# Substitutions in a minibinder against a type 1 fimbrial protein

Target, a type 1 fimbrial protein from Enterobacterales: MFKKTIFISALTAVAFTTSVYANQGSGKVNFKGTVINAACGIDPDSVEQTIDFGQLSMSHLNAGNTSDPVSFNIKLVNCDTAQATGVQIAFAGATTADTEQLGTTGVTNTAIKVSNQDGSLVAFDGTENKVQTLIDGNNTLHFSSWVEAATDGATPAQPKIVAEGQFTAVANFNLTYP

Starting design, a 77-residue minibinder: SLDYLAKQFMRAMRANYEELKEGKEEGKDLVITEKGKEFWDNSIDEFVKENPDLSDEDRELLKKLKEIIKEIFEASQ

This is the structural model for those sequences.
């Protein structure tokens, strides 16, 4: 009843019948959003990102080098420090034997590393980063990412031989407001 | 009708499932630690509690995701 009324009331009275004269152009603008009970919102562009490393030299990676780093950010908006004075991020993914190497799919034997702004490495095992102090308004979590040869689980760990091909990886993140 | 955060959560979990499934089918030597498994288990369990109106398709996806995470975790021991 209540939800059916909302479903039926999808602005059926707003049909654009006012003018169909020559090709003058018309359209609609949709507005949507969500109100949440958290200290900060997350900028929509930060909720789901794709980092494209482009084409990487197989011989460069096999020589023990990494790709050039690619920066990415998670932008927090409208933070209210009365609700929380800090934030922690945790990343999780399937790794090599090194929890700081995010594993890739495909045949390339590559892995992805991520560093925080202070140069410390992200662990992709759900370990929470140190608390980052919030200010009122906007706060940005800064990261750098790069590609390197995946290592095996030997002691000491040894790099695998990088092969040409396409690769992908996925990591999830959570924010906690301690 | 679902809120924005619920839709984003499901998109993220679907992407993760497809990635892990591909890696497992390729015979990749991927590792998920106990702490990593807990990350997903806790997030998924809470999401399911908060969203009792989830479709059968979405429920099945989350179940398959937990199963593949468990398999990779057990193979990592």
């Amino acid at each position: 009843m209540f939800k059916k009324t909302i479903f039926i009331s999808a602005l059926t009275a707003v049909a654009f019948t006012t003018s169909v004269y020559a090709n003058q152009g018309s359209g609609k603008v949709n507005f949507k959003g969500t109100v949440i009970n958290a200290a900060c919102g997350i900028d929509p562009d930060s909720v789901e990102q794709t980092i494209d490393f482009g084409q990487l030299s197989m011989s460069h990676l096999n020589a023990g080098n990494t790709s050039d780093p690619v920066s990415f950010n998670i932008k927090l908006v409208n933070c209210d420090t009365a609700q929380a004075t800090g934030v922690q991020i945790a990343f999780a993914g399937a790794t090599t034997a090194d929890t700081e190497q995010l594993g890739t799919t495909g045949v390339t034997n590559t892995a992805i590393k991520v560093s925080n702004q202070d140069g410390s490495l992200v662990a992709f095992d759900g370990t929470e980063n140190k608390v980052q102090t919030l200010i009122d308004g906007n706060n940005t979590l800064h990261f750098s990412s790069w590609v390197e040869a995946a290592t095996d689980g030997a002691t000491p760990a040894q790099p695998k031989i990088v092969a040409e091909g396409q690769f992908t990886a996925v990591a999830n993140f959570n924010l906690t407001y301690p | 009708s679902l809120d924005y955060l619920a839709k984003q959560f499901m998109r993220a979990m679907r992407a993760n499932y497809e990635e892990l499934k591909e890696g497992k089918e390729e015979g990749k030597d991927l590792v998920i630690t106990e702490k990593g498994k807990e990350f997903w288990d806790n997030s998924i369990d809470e999401f399911v509690k908060e969203n009792p109106d989830l479709s059968d398709e979405d429920r099945e996806l989350l179940k398959k995701l937990k199963e593949i995470i468990k398999e990779i975790f057990e193979a990592s021991q």

The site consisted mostly of target loops rich in threonine, alanine and glycine, beside strands carrying A90, A92 and N172 to N174. The binder's first helix ran from target T34, I36, V47 and E48 past N172 to T105. Its connecting loop lay along target A94 to T96 and G103 to G106, and its second helix covered the strands and target D125 to T127.

All structures and effects here were computed from predictions of the interface, not measured. Each mutant was compared with the parent, the best design up to that point.

## 1. W to D at position 40

The W to D variant at position 40 was predicted to bind far less tightly than the parent. In the binder's second helix, W40 had covered target A92 and G93 and hydrogen-bonded to N172. The mutant could not be placed reliably on the target and was dropped. A short, charged side chain was presumably a poor cover for this small nonpolar patch.

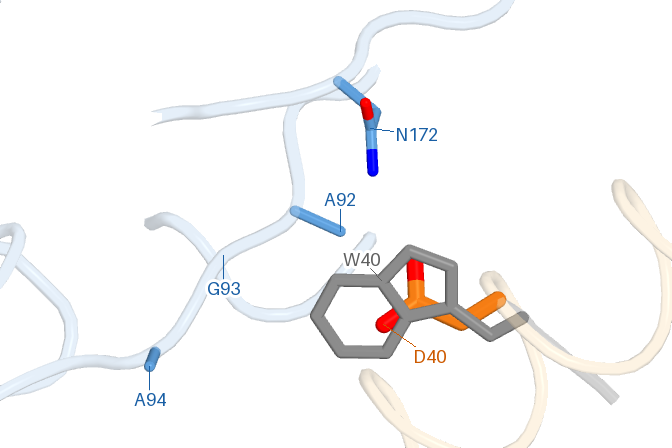
W to D at position 40 near target A92, G93, A94 and N172, with the old side chain gray, the new one orange and target residues blue. Each close-up shows one of several predicted models, with close polar atoms joined by dashes; some don't hold up in repeat predictions, and the text doesn't count them.

## 2. V to H at position 31

By prediction, V to H at position 31 likely left complex formation unaffected. This binder loop residue hydrogen-bonded to target T95 through its backbone, which may explain the tolerance for another side chain. Histidine kept that bonding and the contact with target T96, and also reached A97 without evident benefit. Valine stayed.

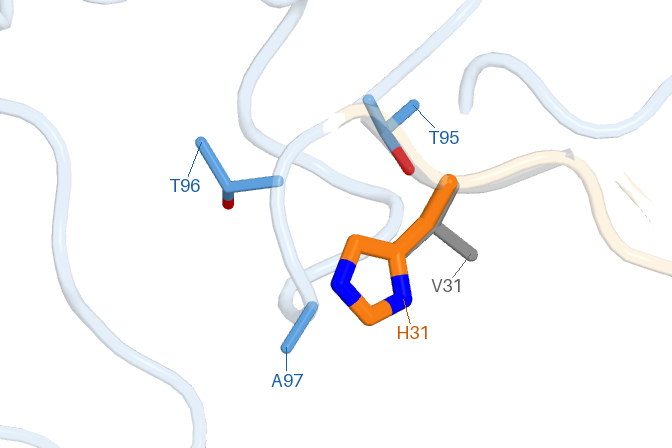
V to H at position 31, with target T95, T96 and A97.

## 3. I to V at position 32

The I to V change at position 32 seemed to hurt modelled binding badly. Binder I32, in the loop, had rested against target A94, and with valine no dependable complex emerged. Valine is only one carbon smaller, suggesting that the full reach of isoleucine mattered, either at the interface or in supporting the loop. The parent was retained.

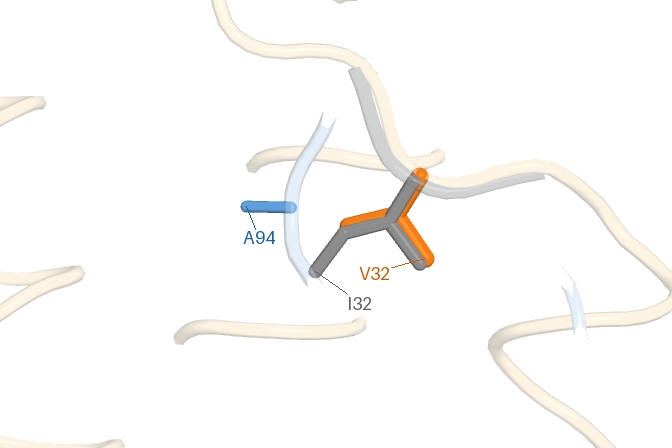
I to V at position 32, beside target A94.

## 4. Y to D at position 4

The Y to D variant at position 4 was expected to bind more tightly than the parent. Near the start of the binder's first helix, Y4 had leaned on target T34, whereas aspartate only grazed target K32, G33 and T34. Reduced contact did not explain the gain. Attraction to the lysine was possible, although no salt bridge appeared. This mutant became the parent.

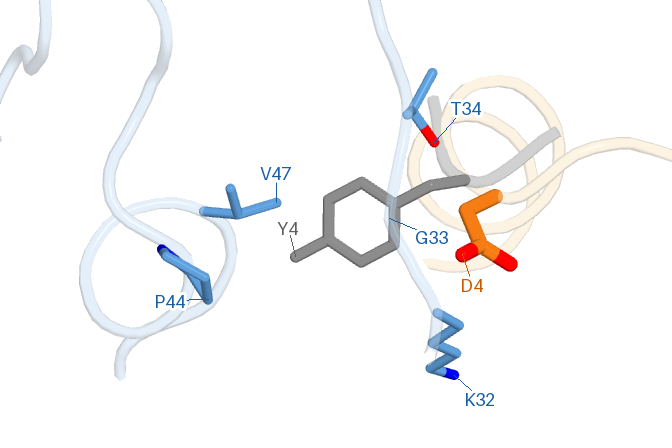
Y to D at position 4, with target K32, G33, T34, P44 and V47.

## 5. W to Y at position 40

W to Y at position 40 likely made little difference to computed complex formation. Tyrosine preserved the packing with target A92 and G93 and the hydrogen bond to N172. It also lay against N172 and bonded to the A92 backbone. Another aromatic ring with a polar group apparently did the same job, but with no clear advantage, so the binder kept W40.

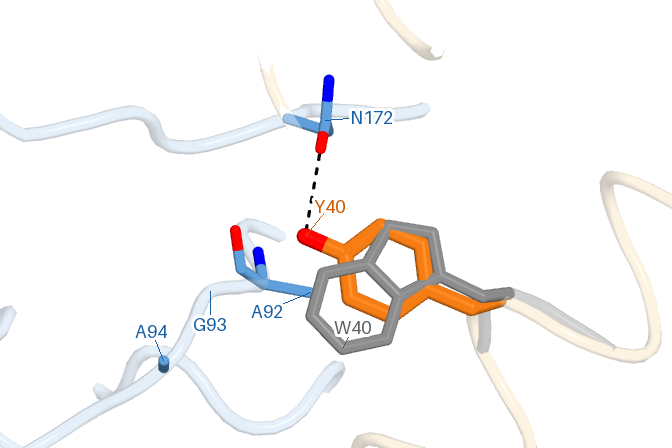
W to Y at position 40, with target A92, G93, A94 and N172.

## 6. F to V at position 39

The F to V change at position 39 appeared very damaging in the prediction. From the binder's second helix, F39 had spanned target A90, A92, G126 and N172 to F173 and N174. The mutant had no trustworthy placement and was discarded. Valine was probably too small to cover that surface, and its branched shape also suits helices poorly.

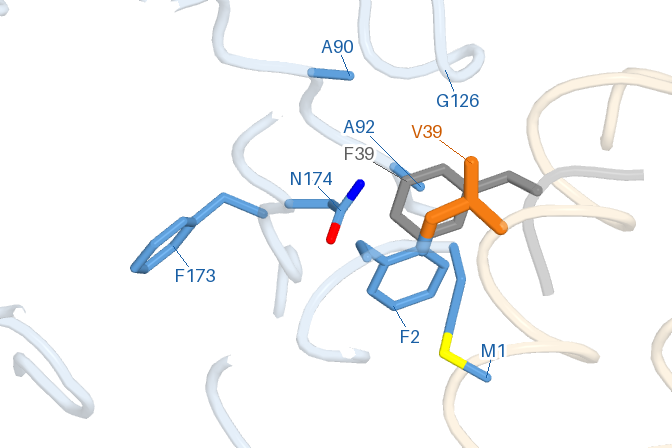
F to V at position 39, with target A90, A92, G126, F173 and N174.

## 7. I to F at position 32

The I to F variant at position 32 was predicted to bind much more weakly than the parent. The modelled complex was too uncertain to show what replaced isoleucine's contact with target A94. Since both a smaller and a larger hydrophobic residue had fared badly, a specific shape seemed necessary. Binder I32 remained.

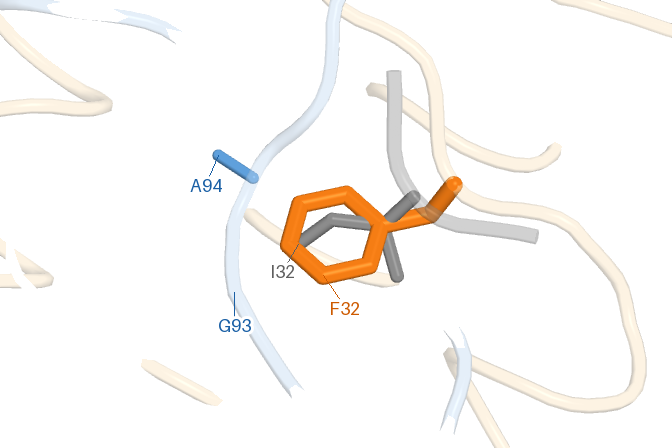
I to F at position 32, with target G93 and A94.

## 8. E to Y at position 19

As modelled, E to Y at position 19 likely disfavored complex formation strongly. E19, in the binder's first helix, had hydrogen-bonded to target T105, T168 and the A169 backbone while also touching V170. Tyrosine gave no reliable arrangement and was rejected. Its bulky ring and single hydroxyl probably could not replace a carboxylate linking two target loops.

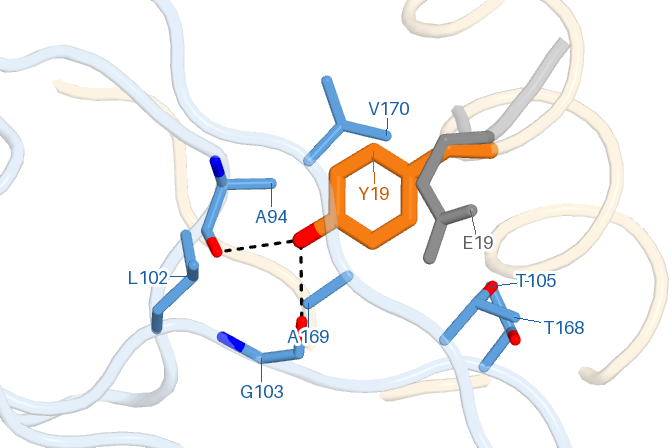
E to Y at position 19, with target T105, T168, A169 and V170.

## 9. E to Q at position 22

The E to Q change at position 22 seemed to help predicted binding greatly. This residue of the binder's first helix sat against target T105 before and after, so the contacts offered no explanation. Glutamine keeps roughly the same shape without the charge, which may have eased burial or reduced repulsion from binder E19 and E26. The substitution was carried forward.

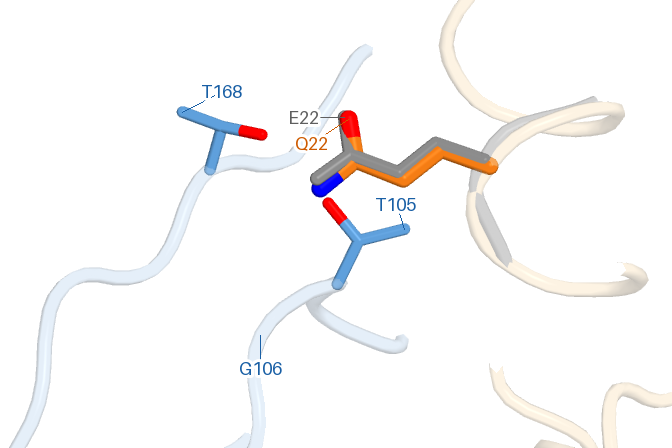
E to Q at position 22, with target T105, G106 and T168.

## 10. L to F at position 30

L to F at position 30 likely favored complex formation, according to the prediction. In the parent's loop, L30 had touched only target A94. Phenylalanine kept that contact and extended across target G103, T104 and T105. A flat ring plausibly fitted well over a loop where glycine leaves the backbone accessible. This mutant became the parent.

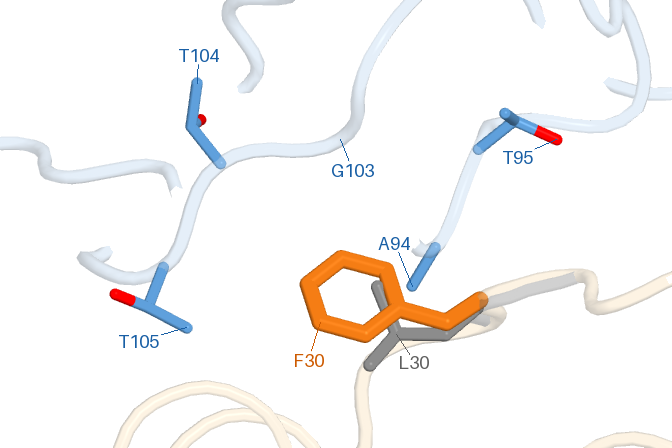
L to F at position 30, with target A94, T95 and G103 to T105.

## 11. N to W at position 16

The N to W variant at position 16 was expected to bind far less tightly than the parent. N16, in the binder's first helix, had rested on target N172. Tryptophan left that residue for target G93, A94 and V170. The large, rigid ring may have crowded an area already occupied by binder I32 and W40, and it was not kept.

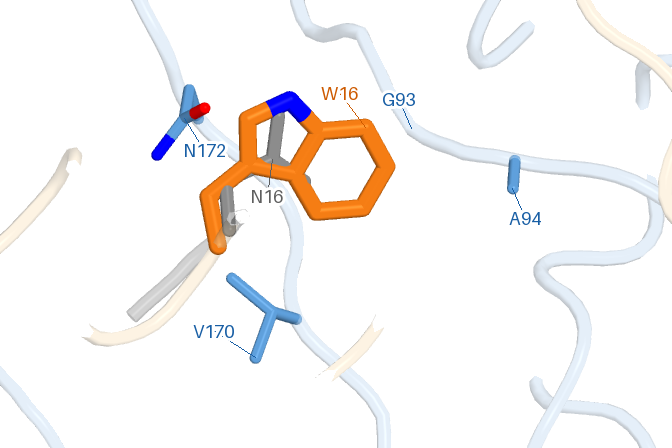
N to W at position 16, with target G93, A94, V170 and N172.

## 12. W to M at position 40

The W to M change at position 40 seemed to hurt computed binding. Methionine still touched target A92 but lost G93 and the hydrogen bond to N172. Neighboring binder F39 also lost contact with target N172 and F173. Together with the aspartate and tyrosine results, this suggested that hydrophobic bulk did part of the job, while a polar aromatic ring did it more fully. W40 stayed in the binder.

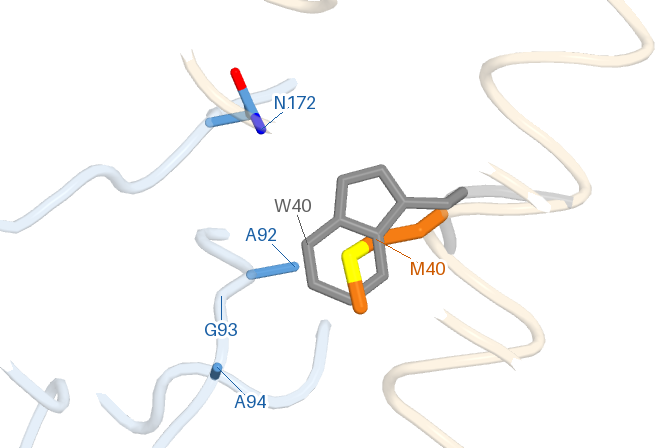
W to M at position 40, with target A92, G93, A94 and N172.

## 13. N to M at position 16

The N to M variant at position 16 was predicted to bind more tightly than the parent. Methionine held the contact with target N172 and added V170 and A171, although binder E19 lost its hydrogen bond to target T168. Unlike tryptophan, a slender, flexible chain could apparently reach the nonpolar residues without leaving target N172. The substitution was adopted.

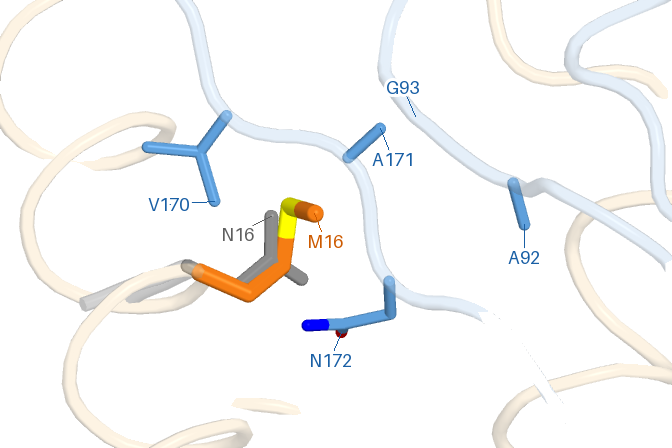
N to M at position 16, with target A92, G93 and V170 to N172.

## 14. D to H at position 4

In the prediction, D to H at position 4 likely left complex formation about the same. Aspartate had only brushed target K32 and T34, while histidine settled against K32. Elsewhere, the salt bridge between binder D29 and target K160 disappeared. With histidine matching aspartate, a negative charge did not seem essential, and the earlier gain may have come from removing tyrosine. The binder kept D4.

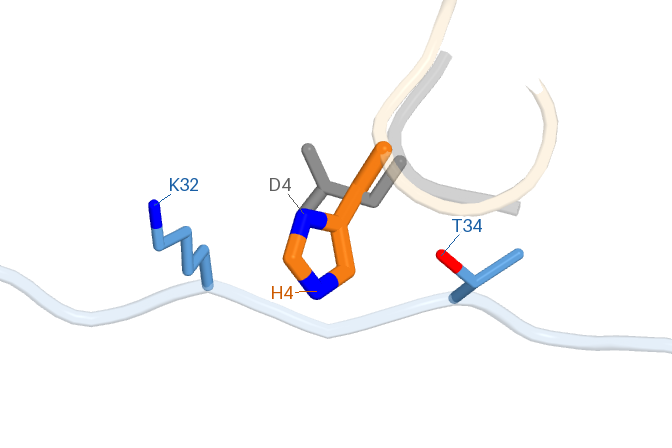
D to H at position 4, with target K32 and T34.

## 15. L to F at position 5

The L to F change at position 5 seemed to do essentially nothing to modelled binding. L5, in the binder's first helix, had contacted target T34 and I36, whereas phenylalanine met only I36. Either hydrophobic side chain apparently served against that isoleucine, and leucine was retained.

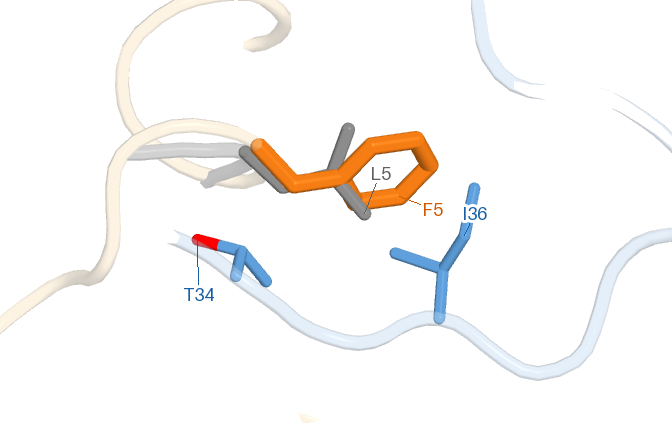
L to F at position 5, with target T34 and I36.

## The final design and what the target favors

The best design came from mutant 13 and combined Y to D at position 4, N to M at position 16, E to Q at position 22 and L to F at position 30. It was predicted to bind far better than the start, with a confidently modelled interface.

Final sequence: SLDDLAKQFMRAMRAMYEELKQGKEEGKDFVITEKGKEFWDNSIDEFVKENPDLSDEDRELLKKLKEIIKEIFEASQ

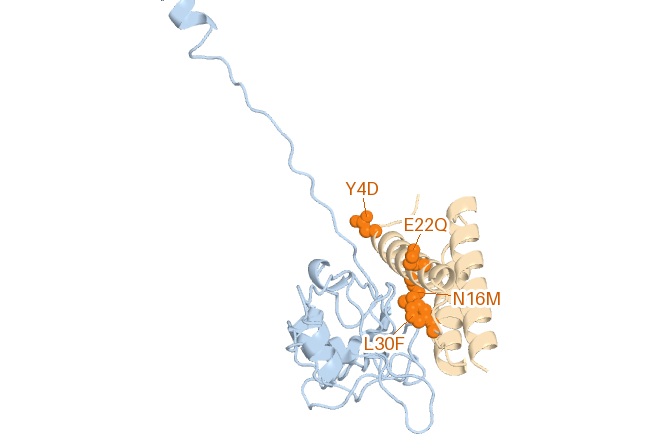
The final complex, with the target pale blue, the binder pale orange and side chains that differ from the start as orange spheres.

The predictions favored aromatic cover over the target's small residues: binder F39 across the strands, W or Y at position 40 over target A92 and G93 with a hydrogen bond to N172, and F at position 30 along target G103 to T105. They also favored isoleucine at binder position 32 against target A94, and flexible methionine at position 16 along target V170 to N172. Around target T105, they preferred a hydrogen-bonding glutamate at binder position 19 and neutral glutamine at 22.

Binder positions 5 and 31 tolerated the alternatives tried, and position 4 did better with D or H than with Y. The predictions argued against D or M at binder position 40, V at 39, V or F at 32, Y at 19 and W at 16. Overall, they favored side chains matched in shape and polarity to each patch, since added contact alone did not reliably help.